The target is a DsbD family protein-disulfide reductase from Actinomycetes, possibly a single domain of it: MRWTVLLLATFLTGCGPGQSPATARFTAGDVDVSIAATADMVKVTFRPTRPGFHIYSLDLPPGGLGIPTRVGVRAGLKATGAPSANKAERQLDLPPLGEKLAVYPDGPVTVSLPVQRTDGTAQIVVSYGACSRSVCLPPVIDRTTTMPLPA

The starting design is an 86-residue minibinder: QFKSFKLKLENLDPNEPEISDIEAIAELVRDFLEEKGLDVEVSGDKEEKEINIKIPKDQKDSGLILAELGERLKENFGVFNDLIAQ

The predicted pose of the binder on its target:
């Protein structure tokens, strides 16, 4: 009969992770952006609103035409690892320039950033842009979203 | 040795269909790019609502430079642009 009390105590060590993420959404640069943040992870989904447009790779070499996708934090969270995308990059041809850009396939791409909570309100910073085979949209640079984190 | 782009302009105000100051926009574009040290050719096309730009093919950070230019256009003329590769 006293074993049930000990079992309840051990389950308390596993009860911490169940919190729903804080969420925010916006549209800028013809991309719908959804942010989901918990105490240990930030996920940002970039969804181009126009068909045939591709989000730039996290690993796009700097100094060219496109802007590498960036997901970071300024406050309330501290990055504990590198960002990663849920899709593999591919090359997008820009035939008039004879250039190729490292991009993700059509449709939404989710970037995950492992974090550690440092306060109750987060500032999450993103840079991104989208390009088709012939048109590059205006990029969004260092856009900050302030959001409360779940308790 | 040059790459060519078009900036396709649109007013932020959807009730404003005309780009009334294309030559002033072209001059801001030229001045901005020259301030960055680029050897540029810039011209306006009012009929197409476009700014034509030639910059050196090997120009570093062209994407970041063009993004900053886009913010200047928004601030000074209330326009935004798509970048069209030629």
């Amino acid at each position: 009969m006293r074993w049930t009390v000990l079992l309840l105590a051990t389950f308390l060590t596993g009860c911490g992770p169940g919190q729903s993420p804080a969420t925010a959404r916006f549209t800028a640069g013809d991309v719908d952006v959804s942010i989901a943040a918990t105490a240990d992870m930030v996920k940002v989904t970039f969804r181009p609103t126009r068909p045939g447009f591709h989000i730039y790779s996290l690993d796009l070499p700097p100094g060219g035409l496109g802007i590498p996708t960036r997901v970071g934090v300024r406050a309330g969270l501290k990055a504990t690892g590198a960002p990663s995308a849920n899709k593999a990059e591919r090359q997008l041809d820009l035939p008039p320039l004879g250039e190729k850009l490292a991009v993700y396939p059509d449709g939404p791409v989710t970037v995950s950033l492992p974090v550690q909570r440092t306060d109750g309100t987060a500032q999450i910073v993103v840079s991104y842009g989208a390009c088709s085979r012939s048109v590059c949209l205006p990029p969004v640079i260092d856009r900050t979203t302030t959001m409360p984190l779940p308790a | 040795q040059f790459k060519s782009f078009k900036l396709k302009l649109e007013n932020l105000d959807p009730n404003e269909p005309e780009i009334s100051d294309i030559e002033a926009i072209a001059e801001l574009v030229r001045d901005f790019l020259e301030e960055k040290g680029l050897d540029v050719e810039v011209s306006g096309d009012k009929e197409e609502k476009e700014i034509n730009i030639k910059i050196p093919k090997d120009q570093k950070d062209s994407g970041l430079i063009l993004a900053e230019l886009g913010e200047r256009l928004k601030e000074n003329f209330g326009v935004f642009n798509d970048l069209i590769a030629q």

The site is made mostly of target loops. One runs from Gly63 to Ile67, and another from Arg133 to Pro139, with Ile141 just beyond it. Target Leu94, Pro96 and Leu97 add a nonpolar patch, while Asp30 and Arg50 supply charge. All structures and binding effects described here are computational predictions, not measurements.

In the starting design, binder residues 61 to 63, leading into helix 2, hydrogen-bond to the backbone of target Gly63 and Gly64. Along that helix, Leu64 rests against target Ile67, and Ala67 against target Pro139. On binder strand 4, Asp82 forms a salt bridge with target Arg50, while Leu83 and Ala85 make backbone hydrogen bonds with target Cys136 and Ser134. Each mutant is built on, and compared with, the best design so far, called the baseline.

## Mutant 1: D61L

D61L improves predicted binding. In this binder loop, aspartate makes a backbone hydrogen bond with target Gly63, whereas leucine only grazes target Leu65. Elsewhere, binder Gly63 gains a backbone hydrogen bond with target Leu65, and binder Ala85 settles against target Ser134. The benefit may therefore come from how the binder sits, more than from leucine's own contact. This mutant becomes the baseline.

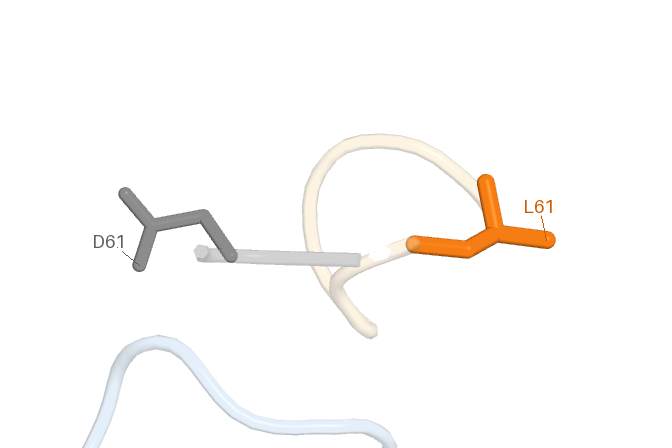
D61L, with the old binder overlaid on the new pose, the old side chain gray and the new one orange; target residues, blue in close-ups, are too distant to appear here. Only one of the repeated predictions is pictured each time, with dashes for its possible hydrogen bonds; the text counts only contacts that most of the models share.

## Mutant 2: L83V

L83V, on strand 4, is predicted to destabilize the complex. Valine keeps the backbone hydrogen bond with target Cys136 but loses leucine's packing against target Leu65 and Cys136, probably because it is too short. Binder Ala85 also loses its packing against target Ser134. Leu83 stays.

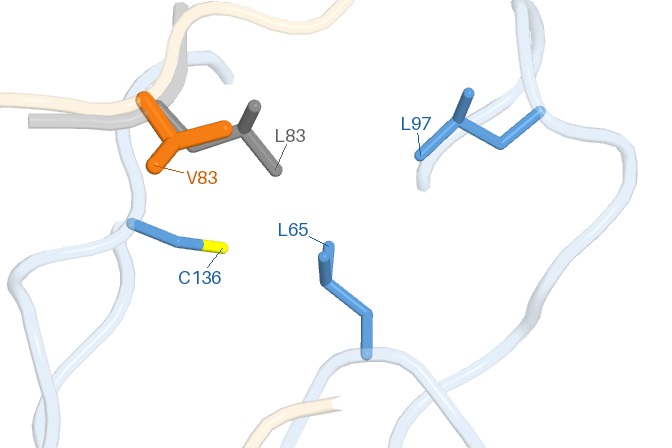
L83V beside target Leu65, Leu97 and Cys136.

## Mutant 3: A67I

Predicted binding is reduced by A67I. Alanine's methyl group on helix 2 fits against target Pro139 and Ile141. The mutant cannot be placed reliably, so its contacts are unknown, but a larger, branched side chain may crowd this spot. The baseline keeps Ala67.

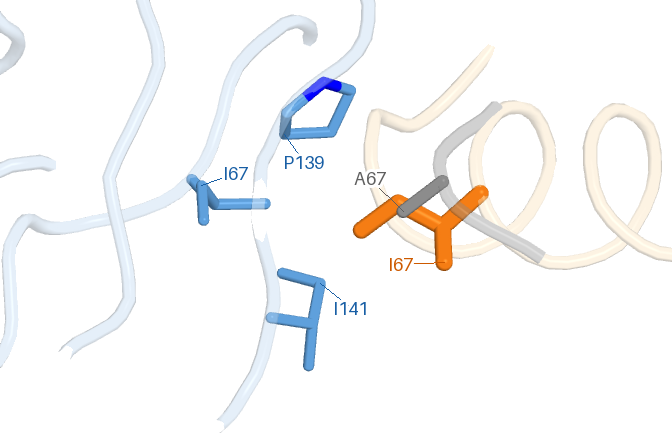
A67I with target Ile67, Pro139 and Ile141.

## Mutant 4: G63N

G63N is predicted to be very harmful and is dropped. Binder Gly63, at the start of helix 2, hydrogen-bonds through its backbone to target Gly64 and Leu65. No dependable pose emerges with asparagine. Glycine lets two backbones approach closely, and adding a side chain plausibly holds them apart.

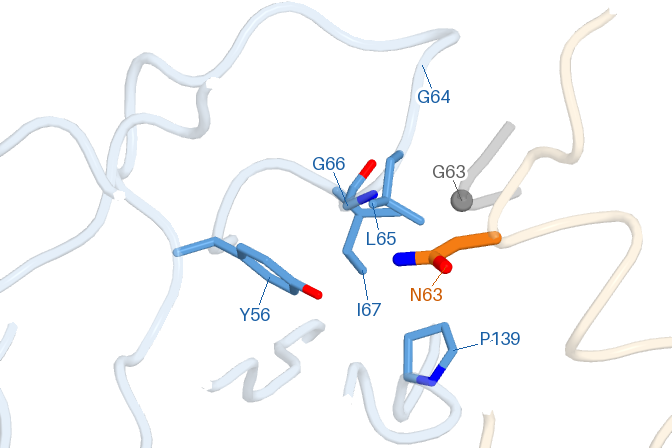
G63N amid target Tyr56, Gly64 to Ile67, and Pro139.

## Mutant 5: S62Q

S62Q leaves predicted binding essentially unchanged. In the baseline, this loop serine lightly brushes target Gly63, Gly64 and Leu65; glutamine lies more fully against target Gly63. An added contact need not be a useful one, and the baseline retains serine.

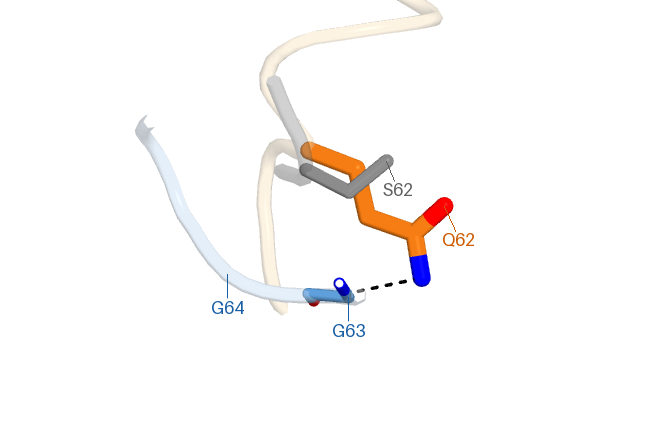
S62Q next to target Gly63 and Gly64.

## Mutant 6: Q86L

Q86L is predicted to be harmless, though no real help. The binder's last residue only skims target Pro96, whether it is glutamine or leucine. Packing is lost between binder Leu83 and target Leu65, and between binder Ala85 and target Ser134, which suggests that neither contact is essential. Gln86 remains.

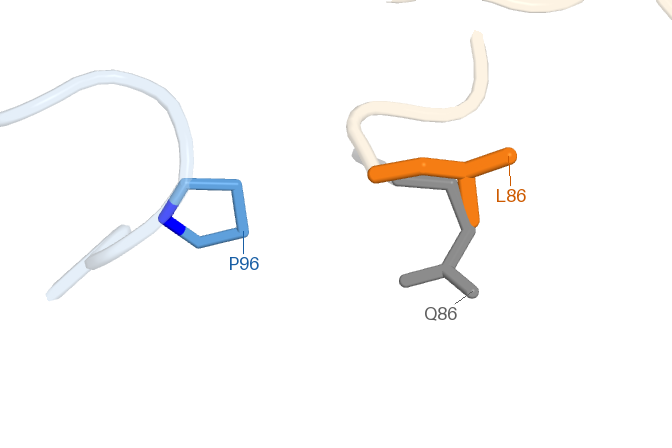
Q86L near target Pro96.

## Mutant 7: L83Q

With L83Q, predicted binding is reduced. Leucine lies against target Leu65 and Cys136, while the glutamine mutant has no trustworthy pose. A polar amide is probably a poor substitute here, since burying it is costly without hydrogen-bond partners. Leucine is kept.

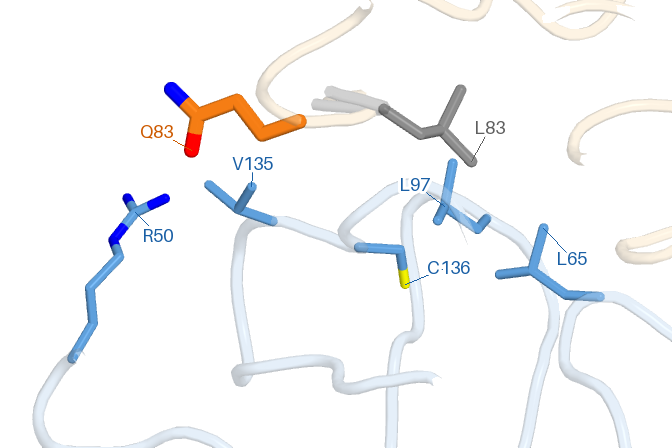
L83Q overlaid on the baseline pose, with target Arg50, Leu65, Leu97, Val135 and Cys136.

## Mutant 8: G63R

G63R is predicted to destabilize the complex severely, so glycine stays. Its backbone hydrogen bonds to target Gly64 and Leu65 give way to an uncertain placement. Arginine is long and charged, while asparagine is small and neutral, so their shared outcome points to a lack of room.

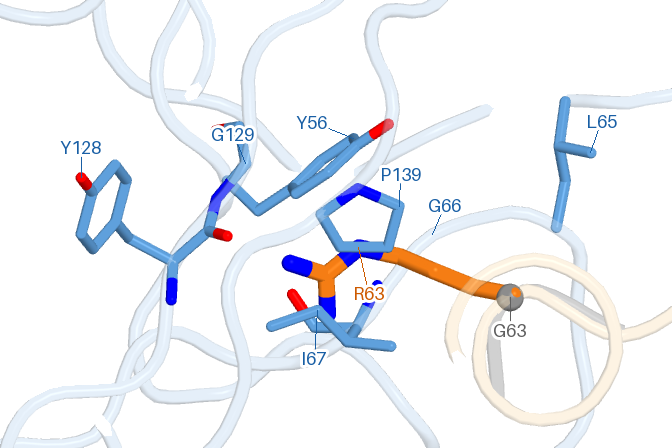
G63R overlaid on the baseline pose, with target residues including Tyr56, Leu65, Tyr128 and Pro139.

## Mutant 9: L83Y

L83Y reduces predicted binding and is set aside. Leucine's contacts with target Leu65 and Cys136 cannot be compared with tyrosine's, because the new pose is unreliable. The rigid ring may be too bulky. Taken with valine and glutamine, this suggests that both shape and nonpolar character matter at binder position 83.

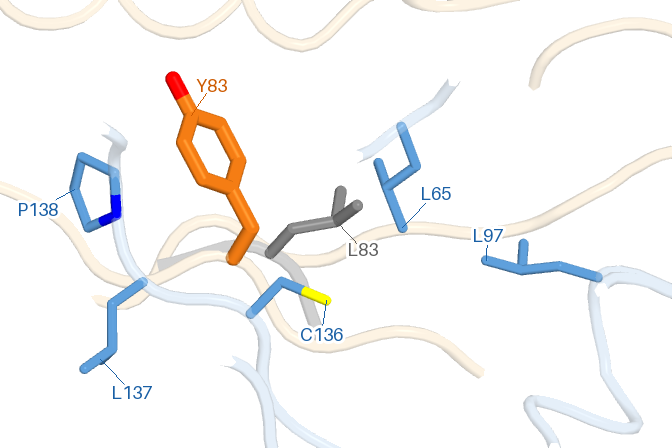
L83Y with target Leu65, Leu97, Cys136, Leu137 and Pro138.

## Mutant 10: I84G

I84G is predicted to be harmful. Isoleucine on strand 4 leans on target Val135, and the glycine mutant has no well-defined placement. Removing the side chain takes away that nonpolar surface and may also loosen the strand, since isoleucine favors an extended backbone and glycine is flexible. Ile84 is retained.

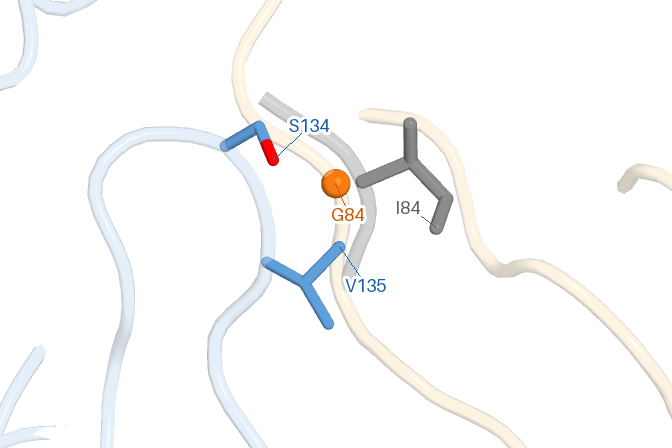
I84G alongside target Ser134 and Val135.

## Mutant 11: A67P

Predicted binding is sharply reduced with A67P. Alanine nestles against target Pro139 and Ile141; where the mutant would sit is unclear. Proline lacks the backbone NH that a helix uses for hydrogen bonding, so distortion of helix 2 could explain why it fares worse than isoleucine. Alanine stays.

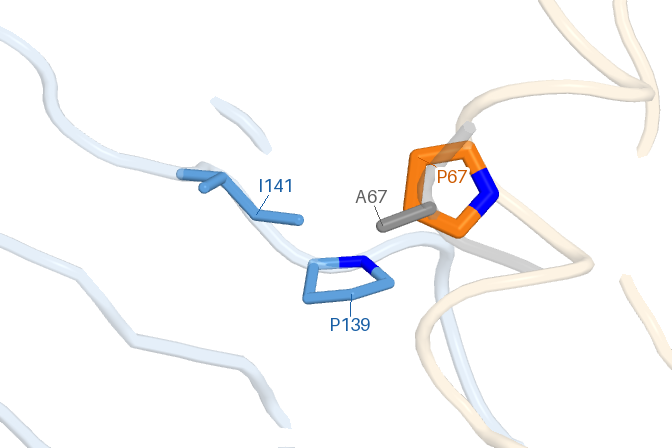
A67P beside target Pro139 and Ile141.

## Mutant 12: N81F

N81F is predicted to stabilize the complex greatly. Asparagine on strand 4 hardly reaches target Pro138, whereas phenylalanine packs against it. Aromatic rings pair well with the nonpolar ring of proline, which likely accounts for the gain. It comes despite lost packing between binder Leu83 and target Leu65, and between binder Ala85 and target Ser134. The baseline now carries D61L and N81F.

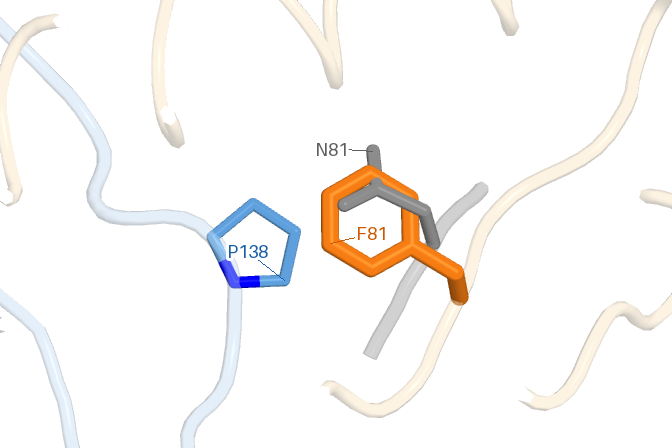
N81F with target Pro138.

## Mutant 13: G63H

G63H strongly reduces predicted binding and is not kept. Glycine's backbone bonds to target Gly64 and Leu65, but histidine yields no credible pose. As with asparagine and arginine, the simplest reading is that a side chain obstructs the approach to the target loop.

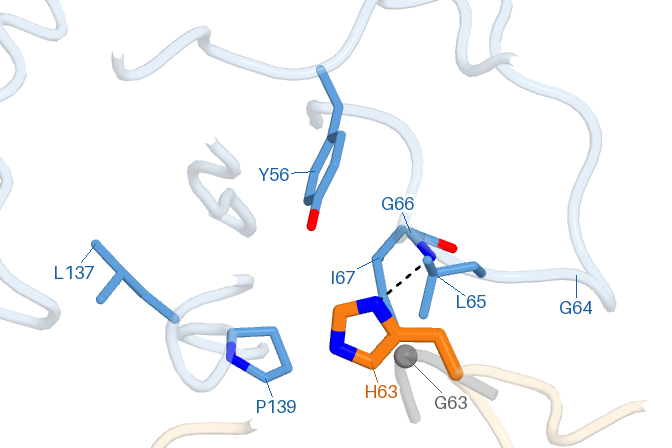
G63H among target Tyr56, Gly64 to Ile67, Leu137 and Pro139.

## Mutant 14: A85L

A85L is predicted to be helpful. In the baseline, this strand 4 alanine packs only against target Leu97. Leucine also reaches target Leu65, Leu94, Pro96 and Ser134, and makes a backbone hydrogen bond with that serine. Neighboring binder Ile84 regains its packing against target Val135. The longer side chain appears to fill a nonpolar patch that alanine leaves largely uncovered. A85L joins the baseline.

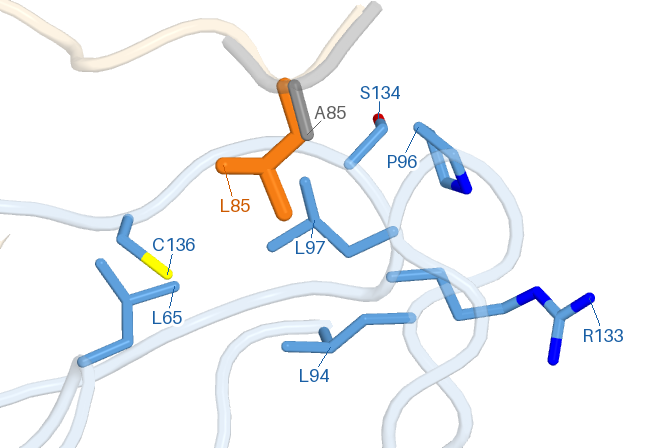
A85L with target residues including Leu65, Leu94, Pro96, Leu97 and Ser134.

## Mutant 15: L61I

Predicted binding is about the same after L61I. Both leucine and isoleucine make only glancing contact with target Gly64 and Leu65, so the branching of this loop side chain seems to matter little. The baseline keeps Leu61.

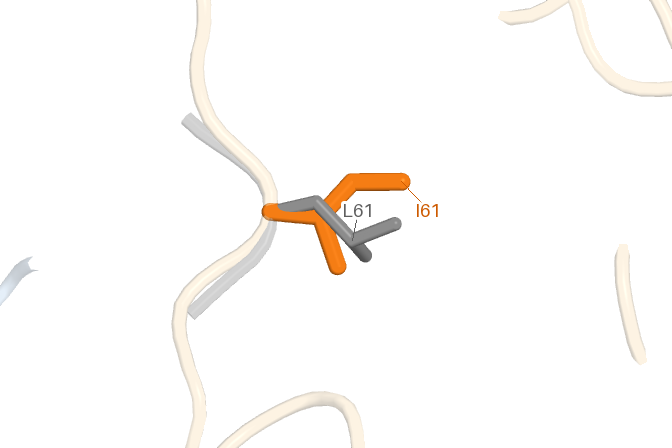
L61I, with no target residue near enough to be shown.

## Mutant 16: L83P

L83P is predicted to be highly destabilizing to the complex. Leucine both packs against target Cys136 and hydrogen-bonds to its backbone; the proline mutant cannot be positioned with confidence. Proline cannot donate a backbone hydrogen bond and tends to disrupt strands, which may be why it costs more than valine, glutamine or tyrosine. Leu83 is preserved.

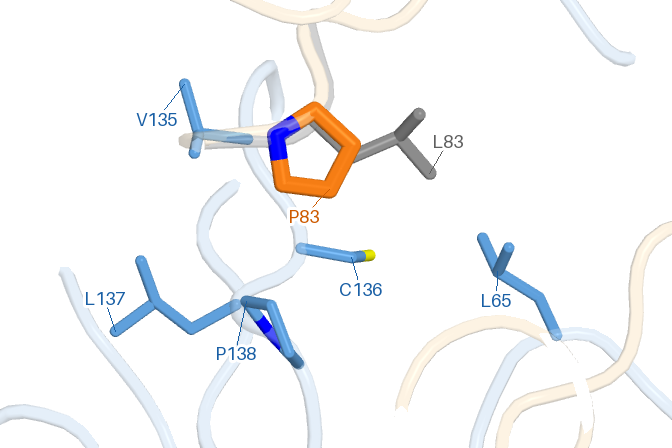
L83P beside target Leu65 and Val135 to Pro138.

## Mutant 17: G70F

G70F reduces predicted binding. Glycine on helix 2 scarcely meets target Pro138, while phenylalanine rests against it, so the contacts alone do not explain the loss. One possibility is that binder Phe81 already covers this proline and another ring crowds the area. Gly70 stays.

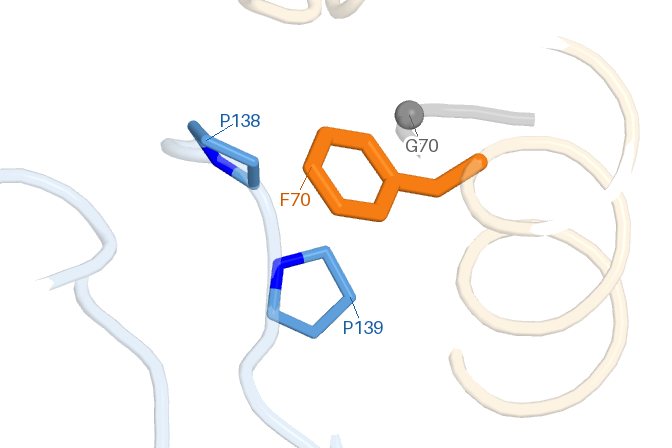
G70F near target Pro138 and Pro139.

## The final design and what the target favors

The best design overall carries D61L, N81F and A85L. Its predicted binding is greatly improved over the start, and its interface is modelled with confidence.

Its sequence is: QFKSFKLKLENLDPNEPEISDIEAIAELVRDFLEEKGLDVEVSGDKEEKEINIKIPKDQKLSGLILAELGERLKENFGVFFDLILQ

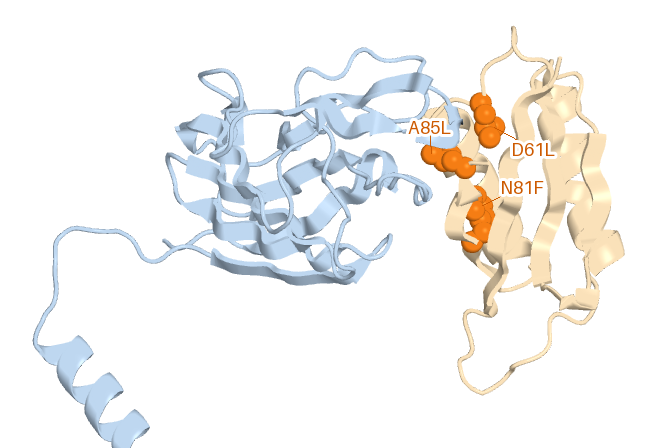
The whole final complex, with the target pale blue, the binder pale orange, and the side chains from D61L, N81F and A85L as orange spheres.

The predictions favor a binder whose strand 4 pairs with the backbone of target Ser134 and Cys136 while covering the nearby nonpolar surface. That means an aromatic ring at binder position 81 for target Pro138, leucine at 83 for target Cys136, a side chain such as isoleucine at 84 for target Val135, and leucine at 85 for the patch around target Leu97. Binder Asp82 keeps its salt bridge with target Arg50 but also lies near the like-charged target Asp30; its net contribution is untested.

On helix 2, the predictions favor small residues: glycine at 63, where the backbone meets target Gly64 and Leu65, and alanine at 67, against target Pro139 and Ile141. Between them, binder Leu64, also untested, contacts target Ile67 and Ile141. At the edges, leucine is preferred to aspartate at binder position 61, with isoleucine about as good, and positions 62 and 86 tolerate the mutations tried.

The changes to avoid most, by these predictions, are a side chain at binder position 63 and proline at 67 or 83. Added bulk at 67 or 70, a shorter, polar or aromatic replacement at 83, and glycine at 84 are also expected to weaken binding.